A tyrosine on one strand of the target, an NTP pyrophosphohydrolase from Streptococcus sanguinis, lay where three loops of a nanobody converged. Its ring offered a surface for packing, and its hydroxyl a partner for hydrogen bonding.

The target sequence was: MTVKLISHTLIEKEGKYLLIKRSKIKRGLPNVYPSYWDIPGGSVEENELPREAALREAMEEVNQKILIDKIIHEDSQFDASKDTVFTRLVYAGRITEQRDIILVP

The 118-residue nanobody binder began as: QVQLQESGGGLVQPGGSLRLSCAASGSTSSIIVMGWYRQVPGKERELVATILTNGSTYFADSARGRFTISRGNAKNTVYLQMNNLKPEDTAVYYCWSLTLGRGAEETWGQGTQVTVSS

This is the structural model for those sequences.
Amino acid sequence: MTVKLISHTLIEKEGKYLLIKRSKIKRGLPNVYPSYWDIPGGSVEENELPREAALREAMEEVNQKILIDKIIHEDSQFDASKDTVFTRLVYAGRITEQRDIILVP
Amino acid sequence: QVQLQESGGGLVQPGGSLRLSCAASGSTSSIIVMGWYRQVPGKERELVATILTNGSTYFADSARGRFTISRGNAKNTVYLQMNNLKPEDTAVYYCWSLTLGRGAEETWGQGTQVTVSS
Repeated sequence: MTVKLISHTLIEKEGKYLLIKRSKIKRGLPNVYPSYWDIPGGSVEENELPREAALREAMEEVNQKILIDKIIHEDSQFDASKDTVFTRLVYAGRITEQRDIILVP
Repeated sequence: QVQLQESGGGLVQPGGSLRLSCAASGSTSSIIVMGWYRQVPGKERELVATILTNGSTYFADSARGRFTISRGNAKNTVYLQMNNLKPEDTAVYYCWSLTLGRGAEETWGQGTQVTVSS
């Protein structure tokens, strides 16, 4: 059984919280929970800290440079099909400079 | 699933106060933010205030300094205290929440009317 970390950020911009629609394919493989709306985030990669992953995913997914303020939520769920416990770490983040929002599938 | 039920709306004179309540029920442990939006007919809903699970708050400019948002003892109820109300605050006020399950889901209450008029 494997444990993997997922980092997410809850980002507010101009009175709206940013959501993305999860792609069906990620890195050539089926994604977890495809076609659902989600907050920006993704897997913490090898040699990457959870806060670094949150920053990277915000830039990749919504084209935003953010500052992480506080952790606001944690949960875990076992995915039997992958024999893996996924632990989500959710941070509050705020935008540090004006950028257009670009949603990447 | 989460359900939201608002209360506390009504008619009030300019300068008056109202306190809105929102009670959440169902799978409430998955809620990461709750708050209030408002809508004037013909306009988009606009955010008024939110409160995160860690107690951090956000206020739109129109509400800052006049409104406060707080959480009840069981943290499933959120209150919007609205002071020094103006005719411009007249709107339908909606409780809103964001939950995390398989993805992120928004939940909306049915709305409560606030009317500020002499």

Nothing was measured at the bench; all structures and effects on binding were model predictions. Numbering ran sequentially along each chain, without an antibody scheme.

The tyrosine was the target's Tyr17, met by the binder's Val33, Thr50 and Trp96. Nearby, CDR1 and CDR2 covered the target's Leu10, Ile72 and His73, while CDR3 ran along its strand from Tyr36 to Asp38. Each mutant was compared with the parent sequence, the best design up to that point. Mutated residues below belong to the binder, and the residues they touched to the target.

The first mutant combined L52Y and A104R. Leu52 had packed on Leu10 and Ile72, while Ala104 had rested on Asp38 and hydrogen-bonded to Trp37, backbone to backbone. Given these mutations, the model expected greatly diminished binding. Tyr52 kept the leucine's partners, but Arg104 only grazed Tyr36, and the binder's Gly101 lost its backbone bond to Arg88. CDR3 had probably been dislodged, which new hydrogen bonds from CDR2 did not offset.

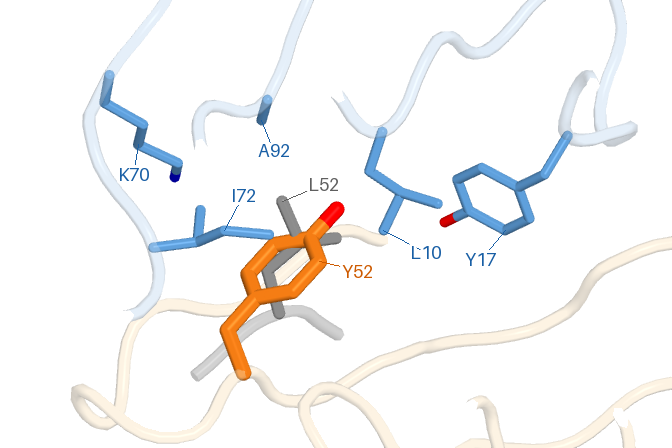
L52Y near Leu10, Tyr17 and Ile72, with the old side chain gray, the new one orange and target residues blue. The close-ups each come from a single predicted structure, whose polar contacts are dashed; the discussion ignores those that don't recur across predictions.

L100N and A104P altered the leucine that packed on Ile39 and the alanine paired with Trp37. Computed binding was far weaker, and the mutant could not be placed reliably. Proline lacks an amide hydrogen and restricts the backbone, so it may have disrupted the pairing, while asparagine offered Ile39 a poorer nonpolar partner.

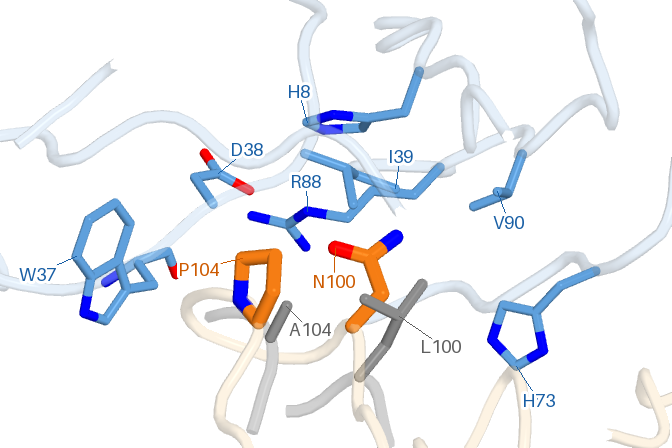
L100N and A104P beside the target's Trp37, Asp38 and Ile39.

Y58M, L100D, G101W and G103N came next. Tyr58 had hydrogen-bonded to Glu12, Leu100 had met Ile39, Gly101 had bonded to Arg88, and Gly103 had skimmed Tyr36 through Asp38. Relative to the parent sequence, the predicted interaction was much weaker. No dependable pose emerged, though a carboxylate beside nonpolar Ile39 and the loss of two flexible glycines were plausible burdens.

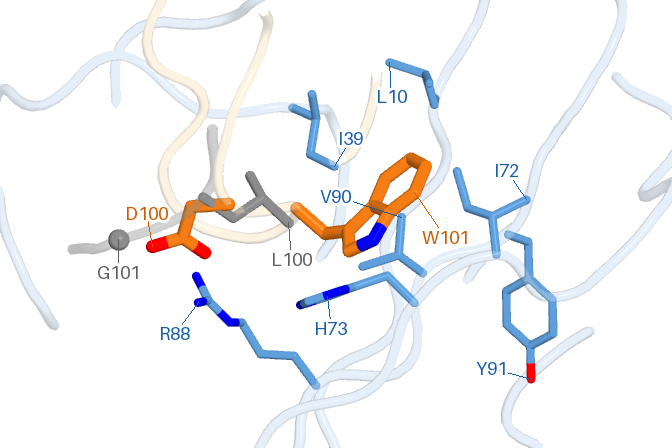
G101W and L100D, overlaid on the parent's pose, near the target's Ile39, Arg88 and Val90.

T53V, G101E, G103W and A104W changed the threonine bonded to the Ile72 backbone and three small residues facing Arg88 and the Tyr36 strand. Together they produced far looser modelled binding. Val53, lacking a hydroxyl, lost its bond, although Glu101 kept the one to Arg88. Trp103 found no steady partner, and Trp104 reached Asp38, Ile39 and Val90 but gave up the Trp37 pairing. The binder's Leu100 also left Ile39, suggesting that the large rings had displaced the loop.

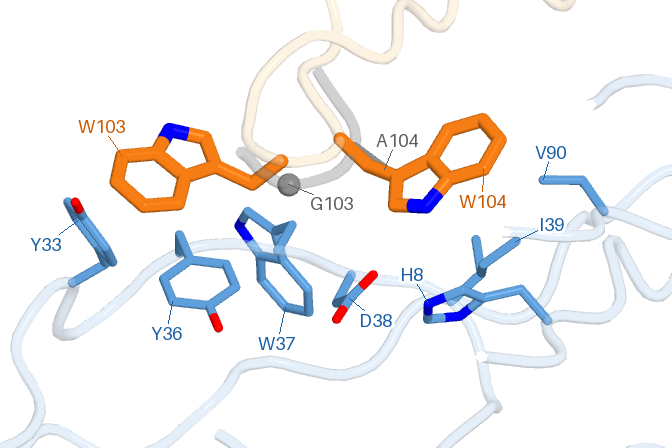
A104W and G103W among the target's Tyr36, Trp37, Asp38 and Ile39.

Another mutant carried I32T, N54L, Y58S and R102K. Ile32 had touched Leu10 and His73; Asn54, Ile72; Tyr58, Glu12; and Arg102, Tyr33 and Tyr36. These mutations, spread over all three loops, sharply weakened predicted binding. The binding geometry was unresolved, leaving the cause open, although threonine and serine both offered less packing surface than their predecessors.

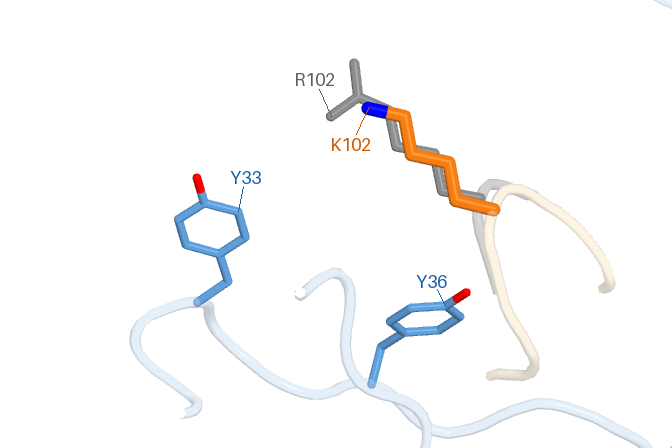
R102K beside the target's Tyr33 and Tyr36.

I32P, L52Y, L98P and A104F replaced two residues on Leu10, the leucine on Leu19 and the alanine paired with Trp37. Upon these mutations, the complex was predicted to form far less readily, and no credible arrangement was found. Two prolines could have distorted the loops, and two aromatic rings could have crowded the interface.

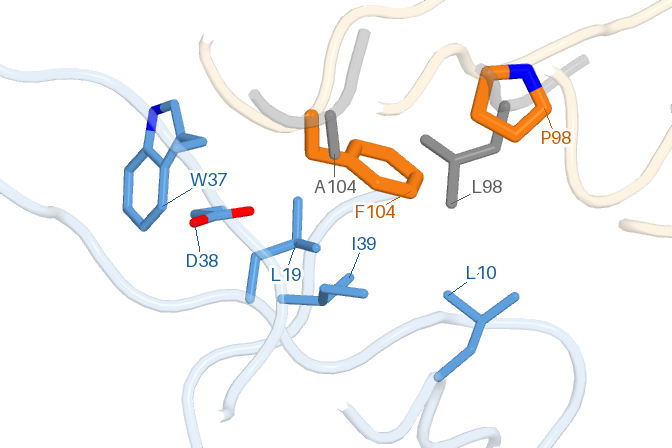
A104F and L98P near the target's Leu19, Trp37 and Ile39.

T53N and G101L involved the threonine bonded to the Ile72 backbone and the glycine whose backbone bonded to Arg88. Given this pair, the model expected improved binding, and the mutant became the parent sequence. Leu101 preserved the Arg88 bond, but Asn53 only brushed Ile72 and His73, and the binder's Arg102 left Tyr36. These contacts did not explain the gain.

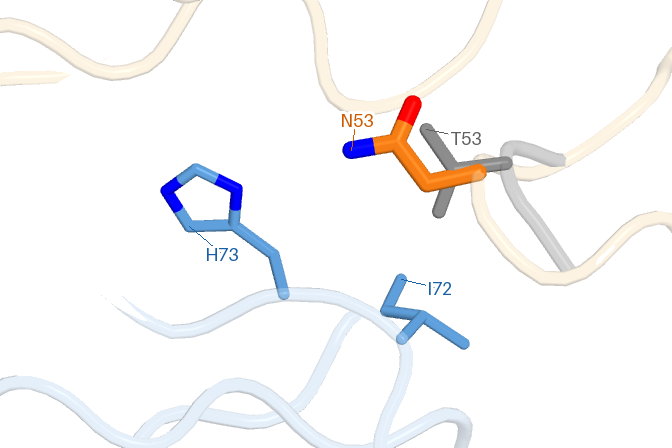
T53N beside the target's Ile72 and His73.

L100Q and G103R followed. Leu100 now packed on Ile39 and Arg88, with a backbone bond to the latter, while Gly103 still skimmed the Tyr36 strand. Computed binding was weaker. Gln100 touched His8 and Ile39 and hydrogen-bonded to Asp38 and the Ile39 backbone, but lost Arg88; Arg103 lay on Tyr36. Burying a polar group means stripping away its water, a cost the new bonds may not have repaid.

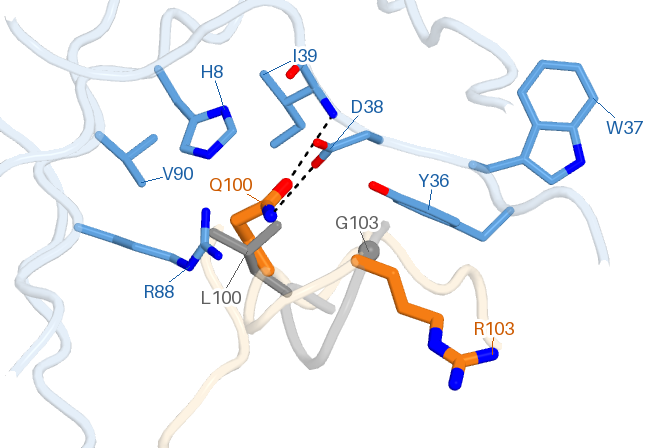
L100Q and G103R near the target's Tyr36, Asp38, Ile39 and Arg88.

I32E, T50F, L100Q and L101I were then combined. Ile32 had rested on His73, Thr50 had packed on and hydrogen-bonded to Tyr17, and both leucines had bonded to Arg88. Relative to the parent sequence, the predicted interaction was much weaker, with no trustworthy pose. Phenylalanine could not supply the threonine's hydroxyl, and glutamate brought charge to a largely nonpolar patch; either might have contributed.

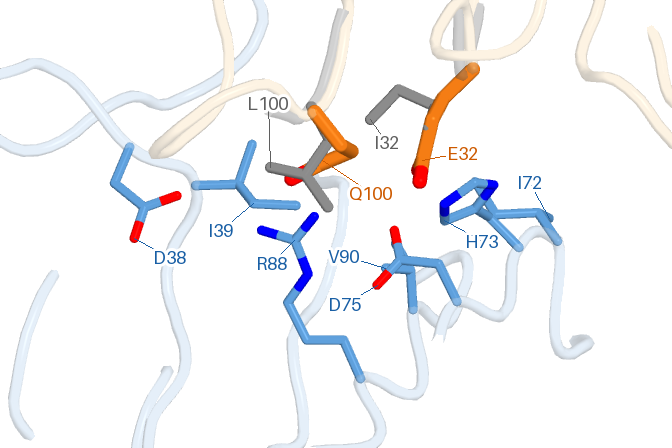
L100Q and I32E, overlaid on the parent's pose, near the target's Ile39, His73 and Arg88.

Y58R, L100Y, G103Y and A104M exchanged the residues meeting Glu12, Ile39 and the Tyr36 strand for longer or bulkier ones. The combination produced looser modelled binding. Arg58 formed salt bridges with Glu12 and Asp69 but approached the like-charged Arg94. Tyr100 hydrogen-bonded to His8 and Asp38, Tyr103 lay on Tyr36, and Met104 packed broadly while keeping the Trp37 pairing. However, the binder's Val33 and Leu52 left Leu10, and its Leu98 left Leu19, suggesting that the new contacts came at the expense of the central nonpolar fit.

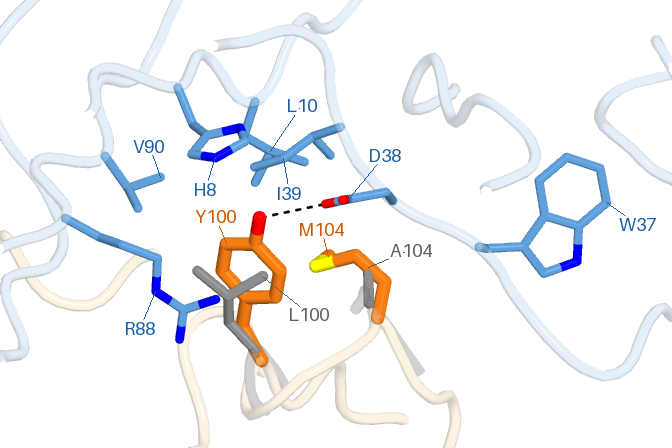
L100Y and A104M among the target's His8, Trp37, Asp38, Ile39 and Arg88.

In the mutant bearing S29P, Y58H, L98W and L101Q, the original residues had respectively grazed His73, bonded to Glu12, packed on Leu19 and bonded to Arg88. This set, again spanning all three loops, greatly weakened predicted binding. Its placement was too uncertain to interpret, although tryptophan may have been too large for the space beside Leu19.

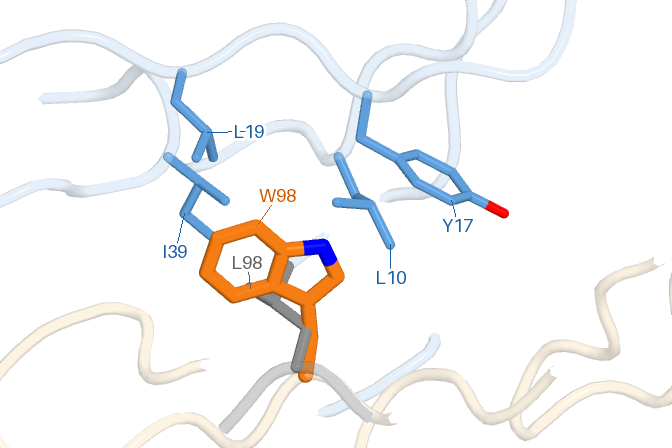
L98W near the target's Leu10, Tyr17, Leu19 and Ile39.

I32L, L52I, S56N and A104V came next. Ile32 had touched His73, Leu52 had covered Leu10 and Ile72, Ser56 had brushed Lys70, and Ala104 had met Trp37 and Asp38. Upon these mutations, the complex was predicted to form more readily, and all four entered the parent sequence. Leu32 reached Leu10 as well as His73, Ile52 moved onto Tyr17, and Asn56 had no steady partner. Val104 retained the backbone pairing while adding Leu19 and Ile39, as might suit a compact, strand-favoring side chain. The binder's Leu98 also shifted to Tyr17, and its Tyr58 to Glu14 and Gly15. Better nonpolar fit seemed likely, though no single mutation could be credited.

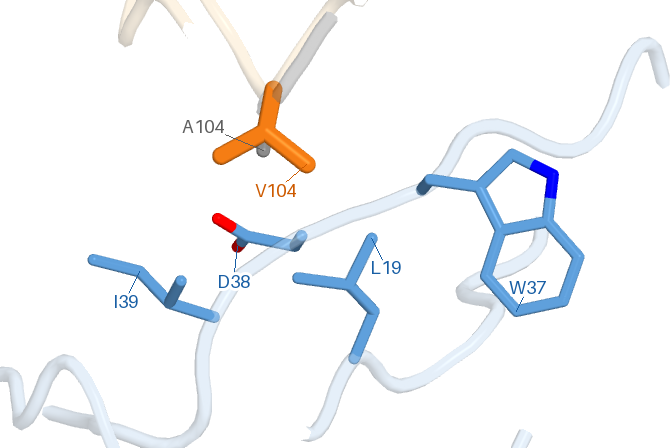
A104V beside the target's Leu19, Trp37, Asp38 and Ile39.

I52L and R102P changed the isoleucine on Tyr17 and an arginine that now packed on Tyr36, bonded to Arg88 through its backbone and sat near the positive Lys24. Given both, the model expected diminished binding. Leu52 made only glancing contacts, Pro102 lost the packing and the bond, and the binder's Leu32 and Leu98 left Leu10 and Tyr17. These losses apparently outweighed any relief from charge repulsion.

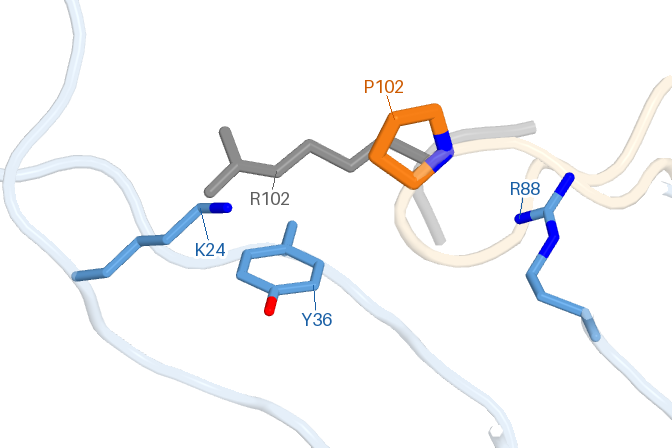
R102P near the target's Lys24, Tyr36 and Arg88.

L32F, V33A, I52L and G103N altered three residues covering Leu10 or Tyr17, along with the glycine skimming the Tyr36 strand. Computed binding was far weaker, and the model settled on no convincing complex. Enlarging one side chain while shrinking its neighbor may have spoiled the fit over Leu10.

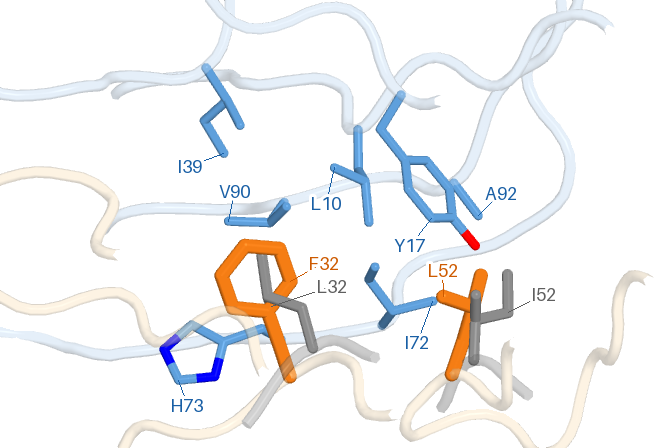
L32F and I52L near the target's Leu10, Tyr17 and His73.

N53I, N54W, Y58F and R102Y replaced two asparagines on Ile72, the tyrosine on Glu14 and Gly15, and the arginine between Lys24 and Tyr36. The predicted interaction was neither clearly stronger nor weaker, so the parent sequence was retained. Ile53 lost the asparagine's bond to the Ile72 backbone, while Trp54 packed on Ile72 and made a backbone bond to Lys70. Phe58 kept the same partners without a hydroxyl. Tyr102 packed on Lys24 and Tyr36 and kept the Arg88 bond. Gains and losses may have cancelled.

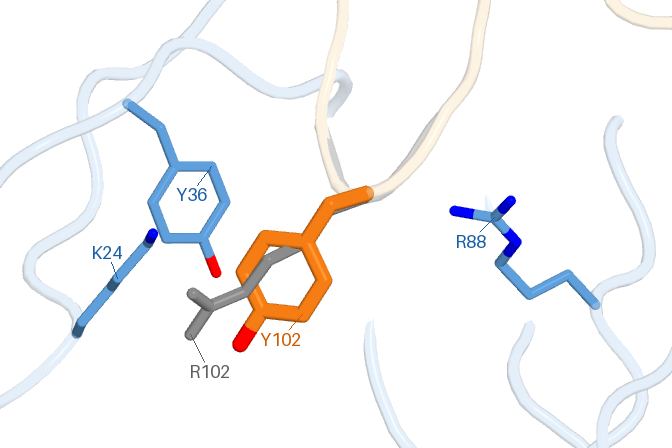
R102Y among the target's Lys24, Tyr36 and Arg88.

V33R and I52K changed two residues that packed on Tyr17, the valine also touching Leu10. Compared with the parent sequence, they produced much looser modelled binding and no reliable pose. Two long, positive side chains were probably costly to bury against this nonpolar surface.

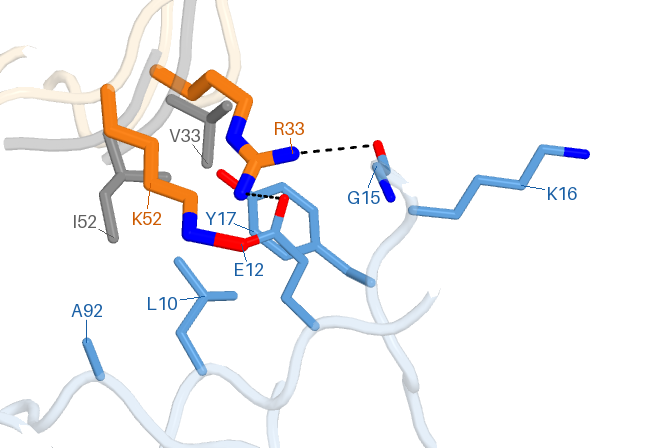
V33R and I52K near the target's Leu10, Glu12 and Tyr17.

The best design carried I32L, L52I, T53N, S56N, G101L and A104V. It was predicted to bind better than the starting nanobody, with moderate confidence in its interface.

Its sequence was: QVQLQESGGGLVQPGGSLRLSCAASGSTSSILVMGWYRQVPGKERELVATIINNGNTYFADSARGRFTISRGNAKNTVYLQMNNLKPEDTAVYYCWSLTLLRGVEETWGQGTQVTVSS

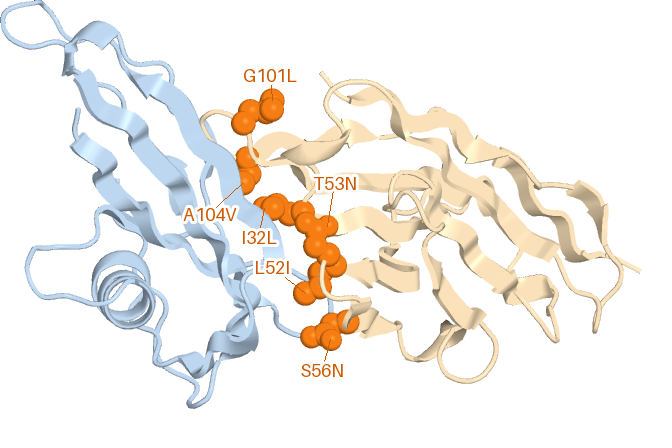
The final complex, with the target pale blue, the binder pale orange and side chains that differ from the start as orange spheres.

Because mutations always came in groups, the preferences at individual positions remained inferences. The predictions favored covering the target's Leu10 and Tyr17 with medium-sized aliphatic residues at binder positions 32, 33, 52 and 98, supported by Trp96 and a hydrogen bond from Thr50. In CDR3 they favored leucine at 100 against Ile39, glycine at 103, and a compact valine at 104 that left the backbone paired with Trp37. Backbone bonds from 101 and 102 to Arg88 secured the same loop. The edges appeared more tolerant, accepting aromatic residues at 54, 58 and 102 in combination. The predictions argued against charge over the nonpolar center, prolines in the contact loops, polar residues at 100, and bulky side chains at 103 and 104, even where these added contacts of their own.